Antibody Fv designs against the ribosome-associated translation inhibitor RaiA

The starting design was an antibody Fv modelled against RaiA from a Gemmatimonadota bacterium. Its heavy chain lay along a target helix, while its light chain reached the N-terminus and neighbouring loops. All structures and binding effects described here came from computed models, with nothing measured.

Target: MKVEIVARHCELDDALREKAESIVDRWPRYDSSASHARLAFDVQGSSHTVDAQVWRDRHEPVAAKGEGGDFRAALDEVDERIRRILRKDKQKRSKHQTEPADFPG

Starting design: VH: QVQLLESGAVLARPGTSVKISCKASGFNFTWWIMHWVKQRPGQGLEWIGGNDPEDGEIMYDPKFQGRVTITADTSTSTVFMELSSLRSEDTAVYYCARSKRGGLGYWGQGTLVTVSS VL: DIQMTQSPSSLSASVGDRVTITCKASQDIENLLSWYQQKPEKAPKSLIYYSYYLEDGVPSRFSGSGSGTDYTLTISSLQPEDFATYYCLQYYGYPFTFGGGTKVEIK

Here is the predicted structure of the unmutated complex.
Amino acid sequence: MKVEIVARHCELDDALREKAESIVDRWPRYDSSASHARLAFDVQGSSHTVDAQVWRDRHEPVAAKGEGGDFRAALDEVDERIRRILRKDKQKRSKHQTEPADFPG
Amino acid sequence: QVQLLESGAVLARPGTSVKISCKASGFNFTWWIMHWVKQRPGQGLEWIGGNDPEDGEIMYDPKFQGRVTITADTSTSTVFMELSSLRSEDTAVYYCARSKRGGLGYWGQGTLVTVSS
Amino acid sequence: DIQMTQSPSSLSASVGDRVTITCKASQDIENLLSWYQQKPEKAPKSLIYYSYYLEDGVPSRFSGSGSGTDYTLTISSLQPEDFATYYCLQYYGYPFTFGGGTKVEIK
């Protein structure tokens, strides 16, 4: 899976970048159609955020945000949310439901 | 920089065991899956198994289940593969590899295990 | 287990030729396929992941394509340093499985 890491109002050390890459590397296990992701790291005051967008082949993108007192906490939250979204949506598709696949947005 | 340093070549007799190692550096050992791959002389690549430190799972190809044991020591950033009841068909180069983007992005230089009577 | 059938097992080509290598999976692997190059007595080198993304530093003459069960590695203009054996790997599910390999020989 391809990953783009963007830093806004901050700089990211090598360890945090490595952790982000290791997390994204596991996302296709939950939905193999996930082809690339963008993680945007931002800090305002003491609030650290990570916004994740995950593009999928032939399916709508998924997105989530994590917040925390540091970037590691924010990254862990966004990972948990993305894993949950990917798992739930993949499960729905695998059961061959009669509804349209994904909703836009 | 990512480096995987494998242990030296081994000459072993049939029916014995061998344990080979792969020492990792340049990355956070517990964040990535480590794999073992077999290649017999003049033949193709065969995945043996892996260690996922996130959940502590060890995965094996069923063809190797029961004769291969994969372990890791996080304090030394080292993954091990032990192969028991050695046979002549176990003569091969054994590679360790680290996951990257789901596939096998970084490789050790391989450990030759020779089984001869 | 997901079986990977790689073809051809060997080929001969001239410098500048377009080379195509195929892997066929026994089930849909959803683009979770990587390509490797191995030179004699060396470890494999990763070329492509997710069926079509090039690894950093891999020359642009290498490309991957395909979907579902059918995947292709293409070398658009074969160079002398491309003499090697090529393998596909599915990482859709455990156990991971390699194709049988394709030995590319330069005429």

Residues are numbered sequentially along each chain, without an antibody numbering scheme. Heavy-chain Asn28, Trp31 and Trp32 covered the target helix around Glu18, and heavy-chain Asp52 and Glu54 paired with target arginines. The CDR-H3 backbone hydrogen-bonded to target Met1 and Asp25. Light-chain Glu30 and Leu32 met target Ser32, and light-chain Tyr49, Tyr50, Tyr52 and Tyr53 spread across target Met1, Lys2, Ser35 and Asp57. Each design was built on and compared with the best so far, called the template.

1. Light-chain Tyr53His scored far below the template. This CDR-L2 tyrosine had rested against target Lys2 and Ser35, and with histidine the complex could not be modelled reliably. A smaller, more polar ring may have covered the hydrocarbon stem of the lysine less well.

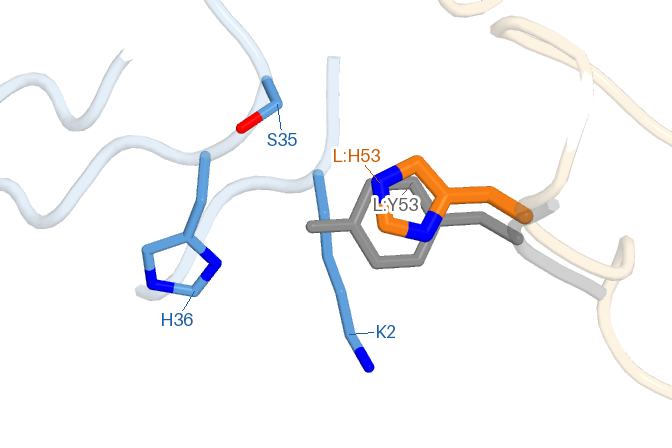
Light-chain Tyr53His beside target Lys2, Ser35 and His36, with the old side chain gray, the new one orange and target residues blue. Dashes in these pictures mark polar contacts in a single prediction; the text goes by what most predictions agree on, which may be fewer bonds.

2. With heavy-chain Lys100Pro, predicted affinity was lower. The lysine had only grazed target Asp25, and the mutant had no dependable placement. Proline restricts the backbone, so it may have disturbed the adjoining CDR-H3 residues that bonded to Asp25.

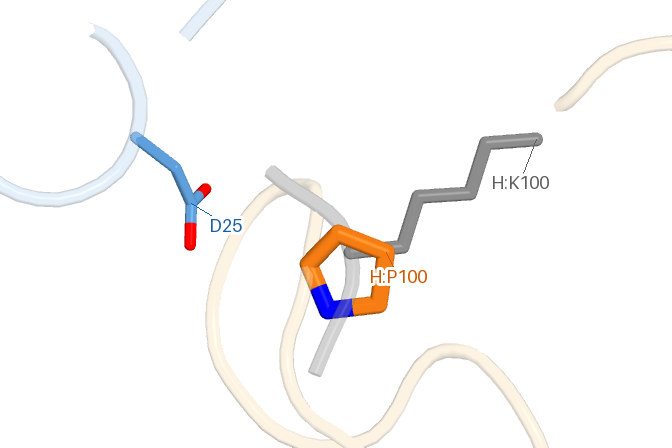
Heavy-chain Lys100Pro near target Asp25.

3. Light-chain Tyr52Trp scored about level with the template, which was retained. The tyrosine's hydrogen bond to target Asp57 disappeared, tryptophan found no lasting partner, and light-chain Tyr50 also lost hold of Asp57. These losses cost surprisingly little, suggesting that this edge of the interface had some tolerance.

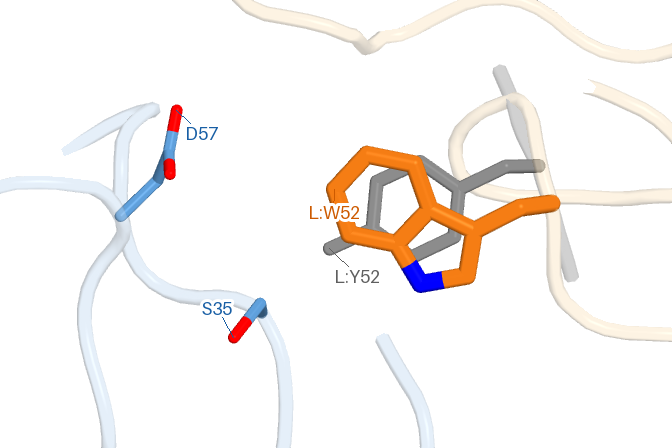
Light-chain Tyr52Trp with target Ser35 and Asp57.

4. Heavy-chain Asp52Phe and Gly102Ala together gave much lower predicted affinity. Asp52 had formed salt bridges with target Arg26 and Arg29, and the Gly102 backbone had bonded to target Asp25. No trustworthy arrangement emerged for the mutant. Removing the charge or crowding the loop could each have been responsible.

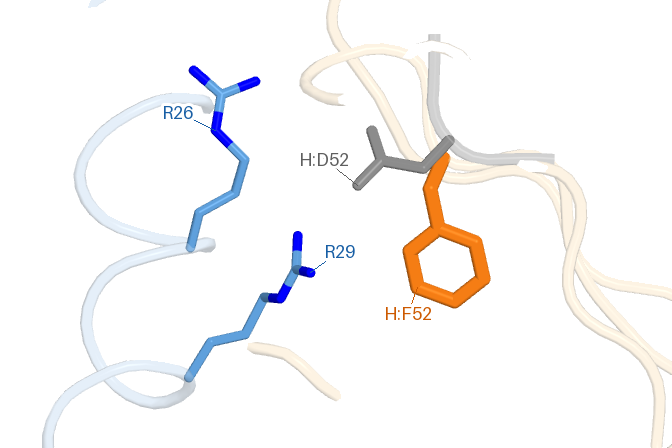
Heavy-chain Asp52Phe facing target Arg26 and Arg29.

5. Heavy-chain Phe27Tyr fell far below the template. The phenylalanine had scarcely reached target Glu18, and the mutant's position on the target was uncertain, so the contacts did not explain the drop. Possibly the added hydroxyl upset the packing that supported CDR-H1.

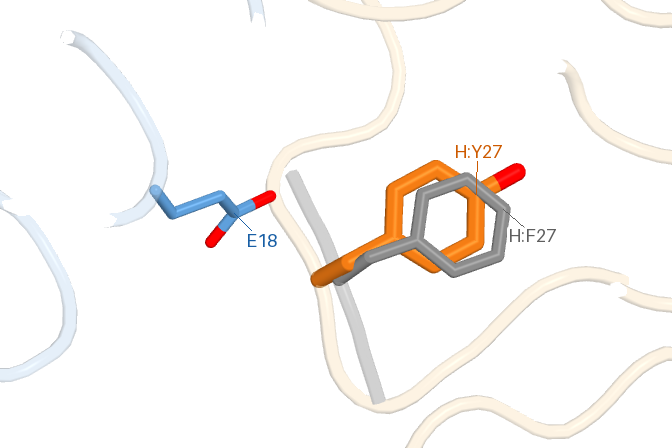
Heavy-chain Phe27Tyr near target Glu18.

6. Heavy-chain Trp31Tyr left predicted affinity essentially unchanged and was not carried forward. Like tryptophan, tyrosine lay against target Glu18 and Lys19 and made a backbone hydrogen bond to Arg26; it also reached Ser22. Either ring appeared able to cover this part of the helix.

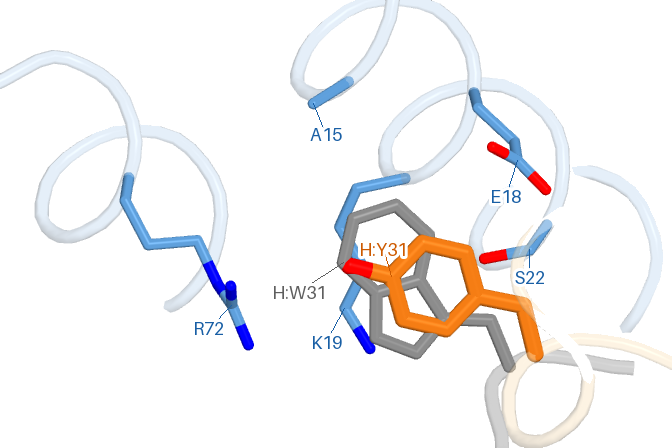
Heavy-chain Trp31Tyr among target Ala15, Glu18, Lys19, Ser22 and Arg72.

7. For light-chain Tyr49Glu, predicted affinity was far lower. This framework tyrosine had leaned on target Met1, whereas the glutamate design did not settle convincingly on the target. A carboxylate was probably a poor replacement for a ring beside methionine.

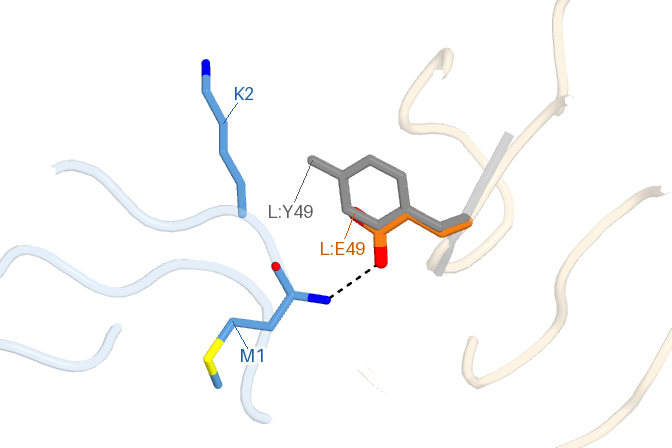
Light-chain Tyr49Glu beside target Met1 and Lys2.

8. The design combining heavy-chain Gly102Met and light-chain Tyr50Asp scored far below the template. Tyr50 had bonded to the target Ser33 backbone and to Asp57 while lying against Ser35, and Gly102 had bonded to Asp25. The mutant's binding mode was unresolved. Aspartate might have repelled Asp57 and methionine might have crowded CDR-H3, but their effects could not be separated.

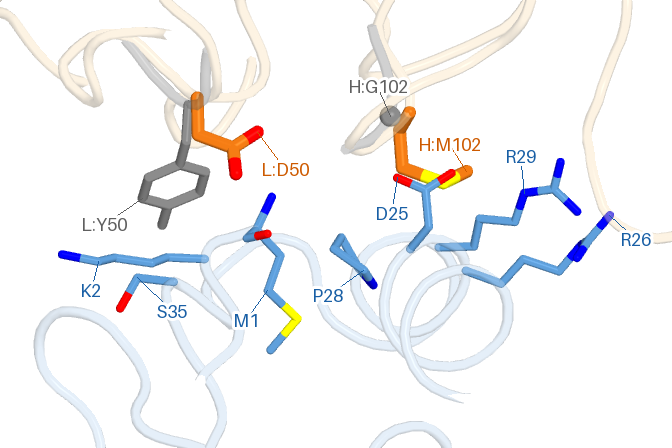
Light-chain Tyr50Asp and heavy-chain Gly102Met laid onto the earlier design's pose, with target residues including Asp25, Arg26 and Ser35.

9. Light-chain Tyr94Asn scored above the template and replaced it. The CDR-L3 tyrosine had only brushed target Arg29, while asparagine sat against Ala101 in the target's C-terminal tail. Heavy-chain Ile33 and Met59 gained contact with target Phe103, and heavy-chain Glu54 gained a salt bridge to Arg29. The smaller side chain may have made room for the tail.

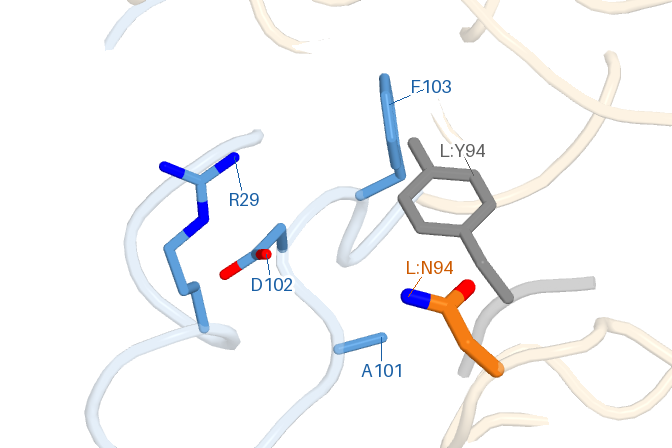
Light-chain Tyr94Asn with target Arg29, Ala101, Asp102 and Phe103.

10. Heavy-chain Gly102Arg with light-chain Glu30Asn had much lower predicted affinity. In the new template, Gly102 had bonded backbone to backbone with target Gly105; arginine instead pressed against Pro28. Asn30 only skimmed target Ser32 and Arg58, giving up the glutamate's hydrogen bond to Ser32. Light-chain Tyr50 and Tyr52 lost their bonds to target Ser33 and Asp57, respectively. Either mutation could have loosened the light chain's fit.

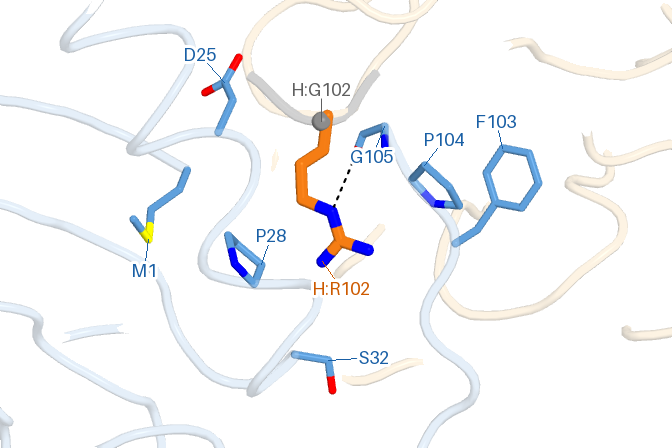
Heavy-chain Gly102Arg with target residues including Asp25, Pro28 and Gly105.

11. Predicted affinity rose with light-chain Leu32Gln, which became part of the template. Leucine had simply rested on target Ser32, whereas glutamine hydrogen-bonded to its backbone. An amide probably suited this polar loop better. The gain came although heavy-chain Ile33 and light-chain Phe96 lost contact with the target's tail.

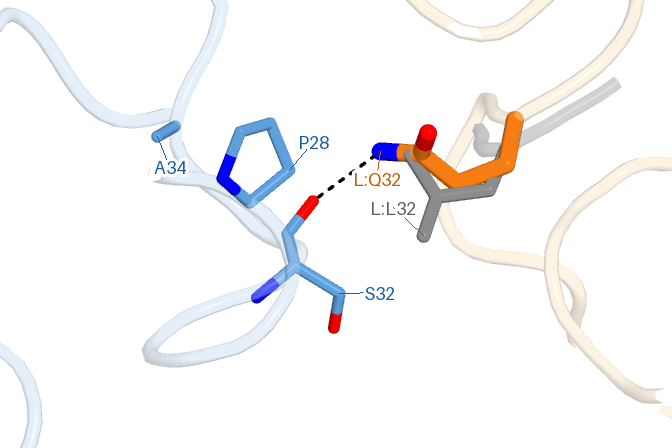
Light-chain Leu32Gln near target Pro28, Ser32 and Ala34.

12. Heavy-chain Asn28Phe and light-chain Tyr49Val together scored far below the template. Asn28 had held target Glu18 through both backbone and side chain, and Tyr49 had covered target Met1 and Lys2. The mutant could not be placed with confidence. Phenylalanine lacks the amide and valine has less reach, so either could have contributed.

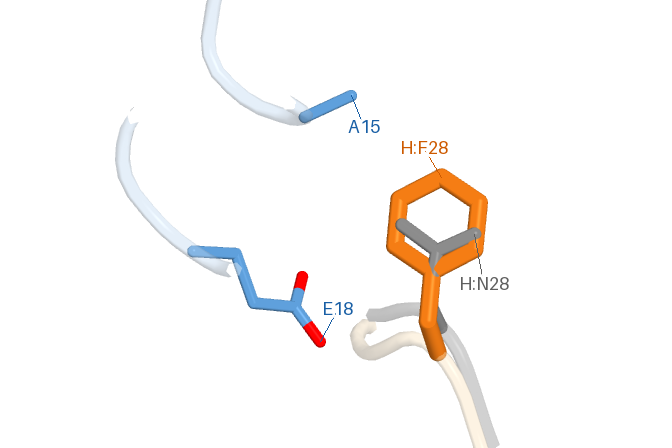
Heavy-chain Asn28Phe beside target Ala15 and Glu18.

13. Heavy-chain Arg101Asn plus light-chain Tyr50Lys gave higher predicted affinity, and both were kept. Asn101 preserved the backbone bond to target Asp25 and, like arginine, bonded to the Met1 backbone. Lys50 stayed against target Ser35, bonded to the backbone of Ser32 instead of Ser33, and turned the hydrogen bond with Asp57 into a salt bridge. Light-chain Tyr49 lost contact with Met1. The charge pairing plausibly helped, though neither mutation was tested alone.

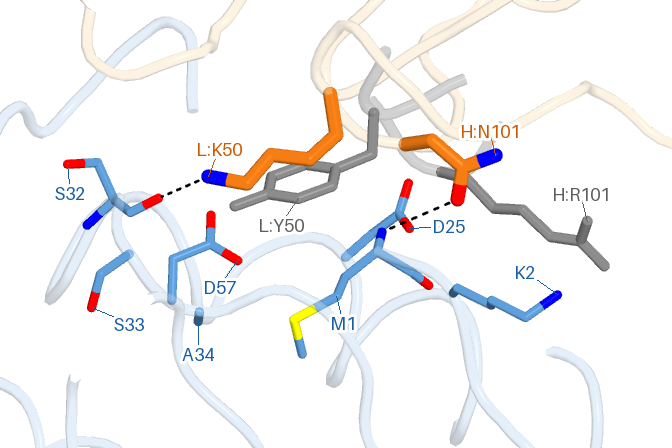
Light-chain Tyr50Lys and heavy-chain Arg101Asn with target residues including Met1, Asp25, Ser32 and Asp57.

14. The pairing of heavy-chain Gly50Arg and light-chain Tyr53Met scored above the template and was adopted. Gly50 had been at the fringe of target Phe103, and arginine made no persistent target contact. Met53 remained against target Lys2 but gave up the tyrosine's contact with Ser35 and its bond to His36. Heavy-chain Met59 and light-chain Glu30 and Tyr49 also lost packing, so the contacts did not account for the gain. Position 53 evidently did not require a ring in this setting.

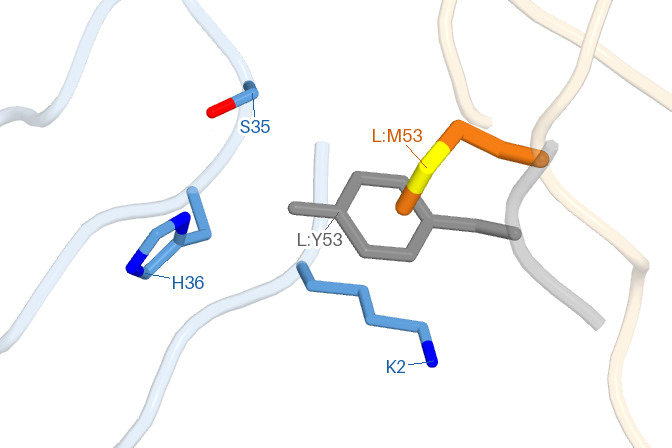
Light-chain Tyr53Met beside target Lys2, Ser35 and His36.

15. With heavy-chain Lys100Trp and Asn101Gln, predicted affinity was far lower. Tryptophan lay against target Glu21, where lysine had only grazed Asp25. Gln101 kept the bonds to target Met1 and Asp25, packed against Met1 and added a bond to the Lys2 backbone. These extra contacts left the loss unexplained, although bulkier residues may have strained CDR-H3.

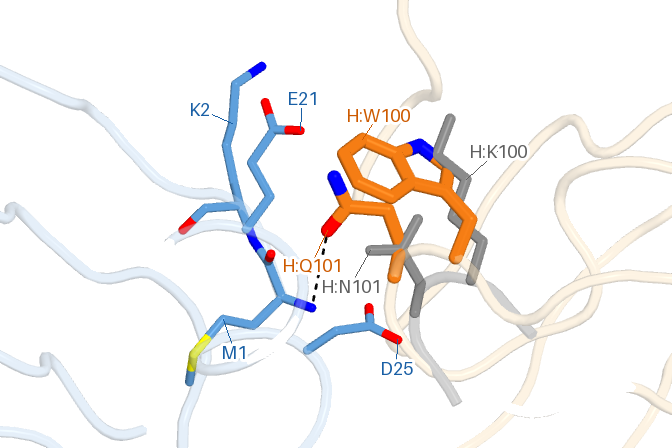
Heavy-chain Asn101Gln and Lys100Trp with target Met1, Lys2, Glu21 and Asp25.

The best overall was design 14, which scored far above the start and had a confidently modelled interface. It carried heavy-chain Gly50Arg and Arg101Asn, and light-chain Leu32Gln, Tyr50Lys, Tyr53Met and Tyr94Asn.

Final design: VH: QVQLLESGAVLARPGTSVKISCKASGFNFTWWIMHWVKQRPGQGLEWIGRNDPEDGEIMYDPKFQGRVTITADTSTSTVFMELSSLRSEDTAVYYCARSKNGGLGYWGQGTLVTVSS VL: DIQMTQSPSSLSASVGDRVTITCKASQDIENQLSWYQQKPEKAPKSLIYKSYMLEDGVPSRFSGSGSGTDYTLTISSLQPEDFATYYCLQYYGNPFTFGGGTKVEIK

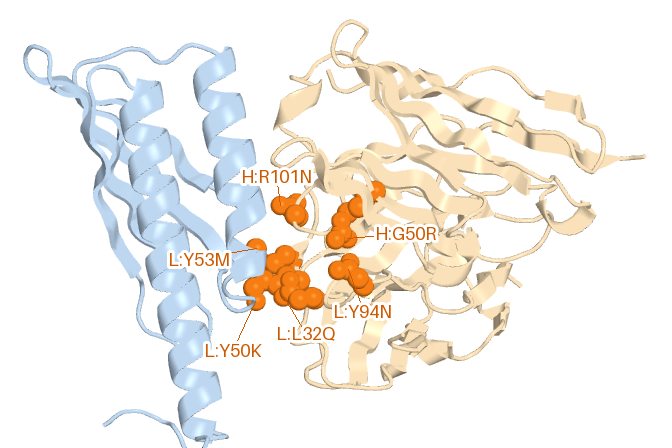
The final complex, with the target pale blue, the binder pale orange and side chains that differ from the start as orange spheres.

Against the target helix, the predictions favored aromatic cover from heavy-chain Trp32 and either tryptophan or tyrosine at 31, with Asn28 bonding to target Glu18. Acidic heavy-chain Asp52 and Glu54 matched the patch of target Arg26, Arg29 and Arg83, and heavy-chain Asn101 linked target Met1 and Asp25. On the light chain, the best models had polar Glu30 and Gln32 at target Ser32, positive Lys50 facing target Asp57, and nonpolar Met53 against target Lys2. Asparagine was preferred to tyrosine at light-chain 94, although the tail contacts it brought did not persist.

The predictions disfavored histidine at light-chain 53, tyrosine at heavy-chain 27, and the replacements tried for light-chain Tyr49 and heavy-chain Lys100. Every design that enlarged heavy-chain Gly102 also scored far lower, though always alongside another mutation. Keeping that glycine and these lightly contacting residues was the safer choice in the models, where extra contact alone did not ensure higher predicted affinity.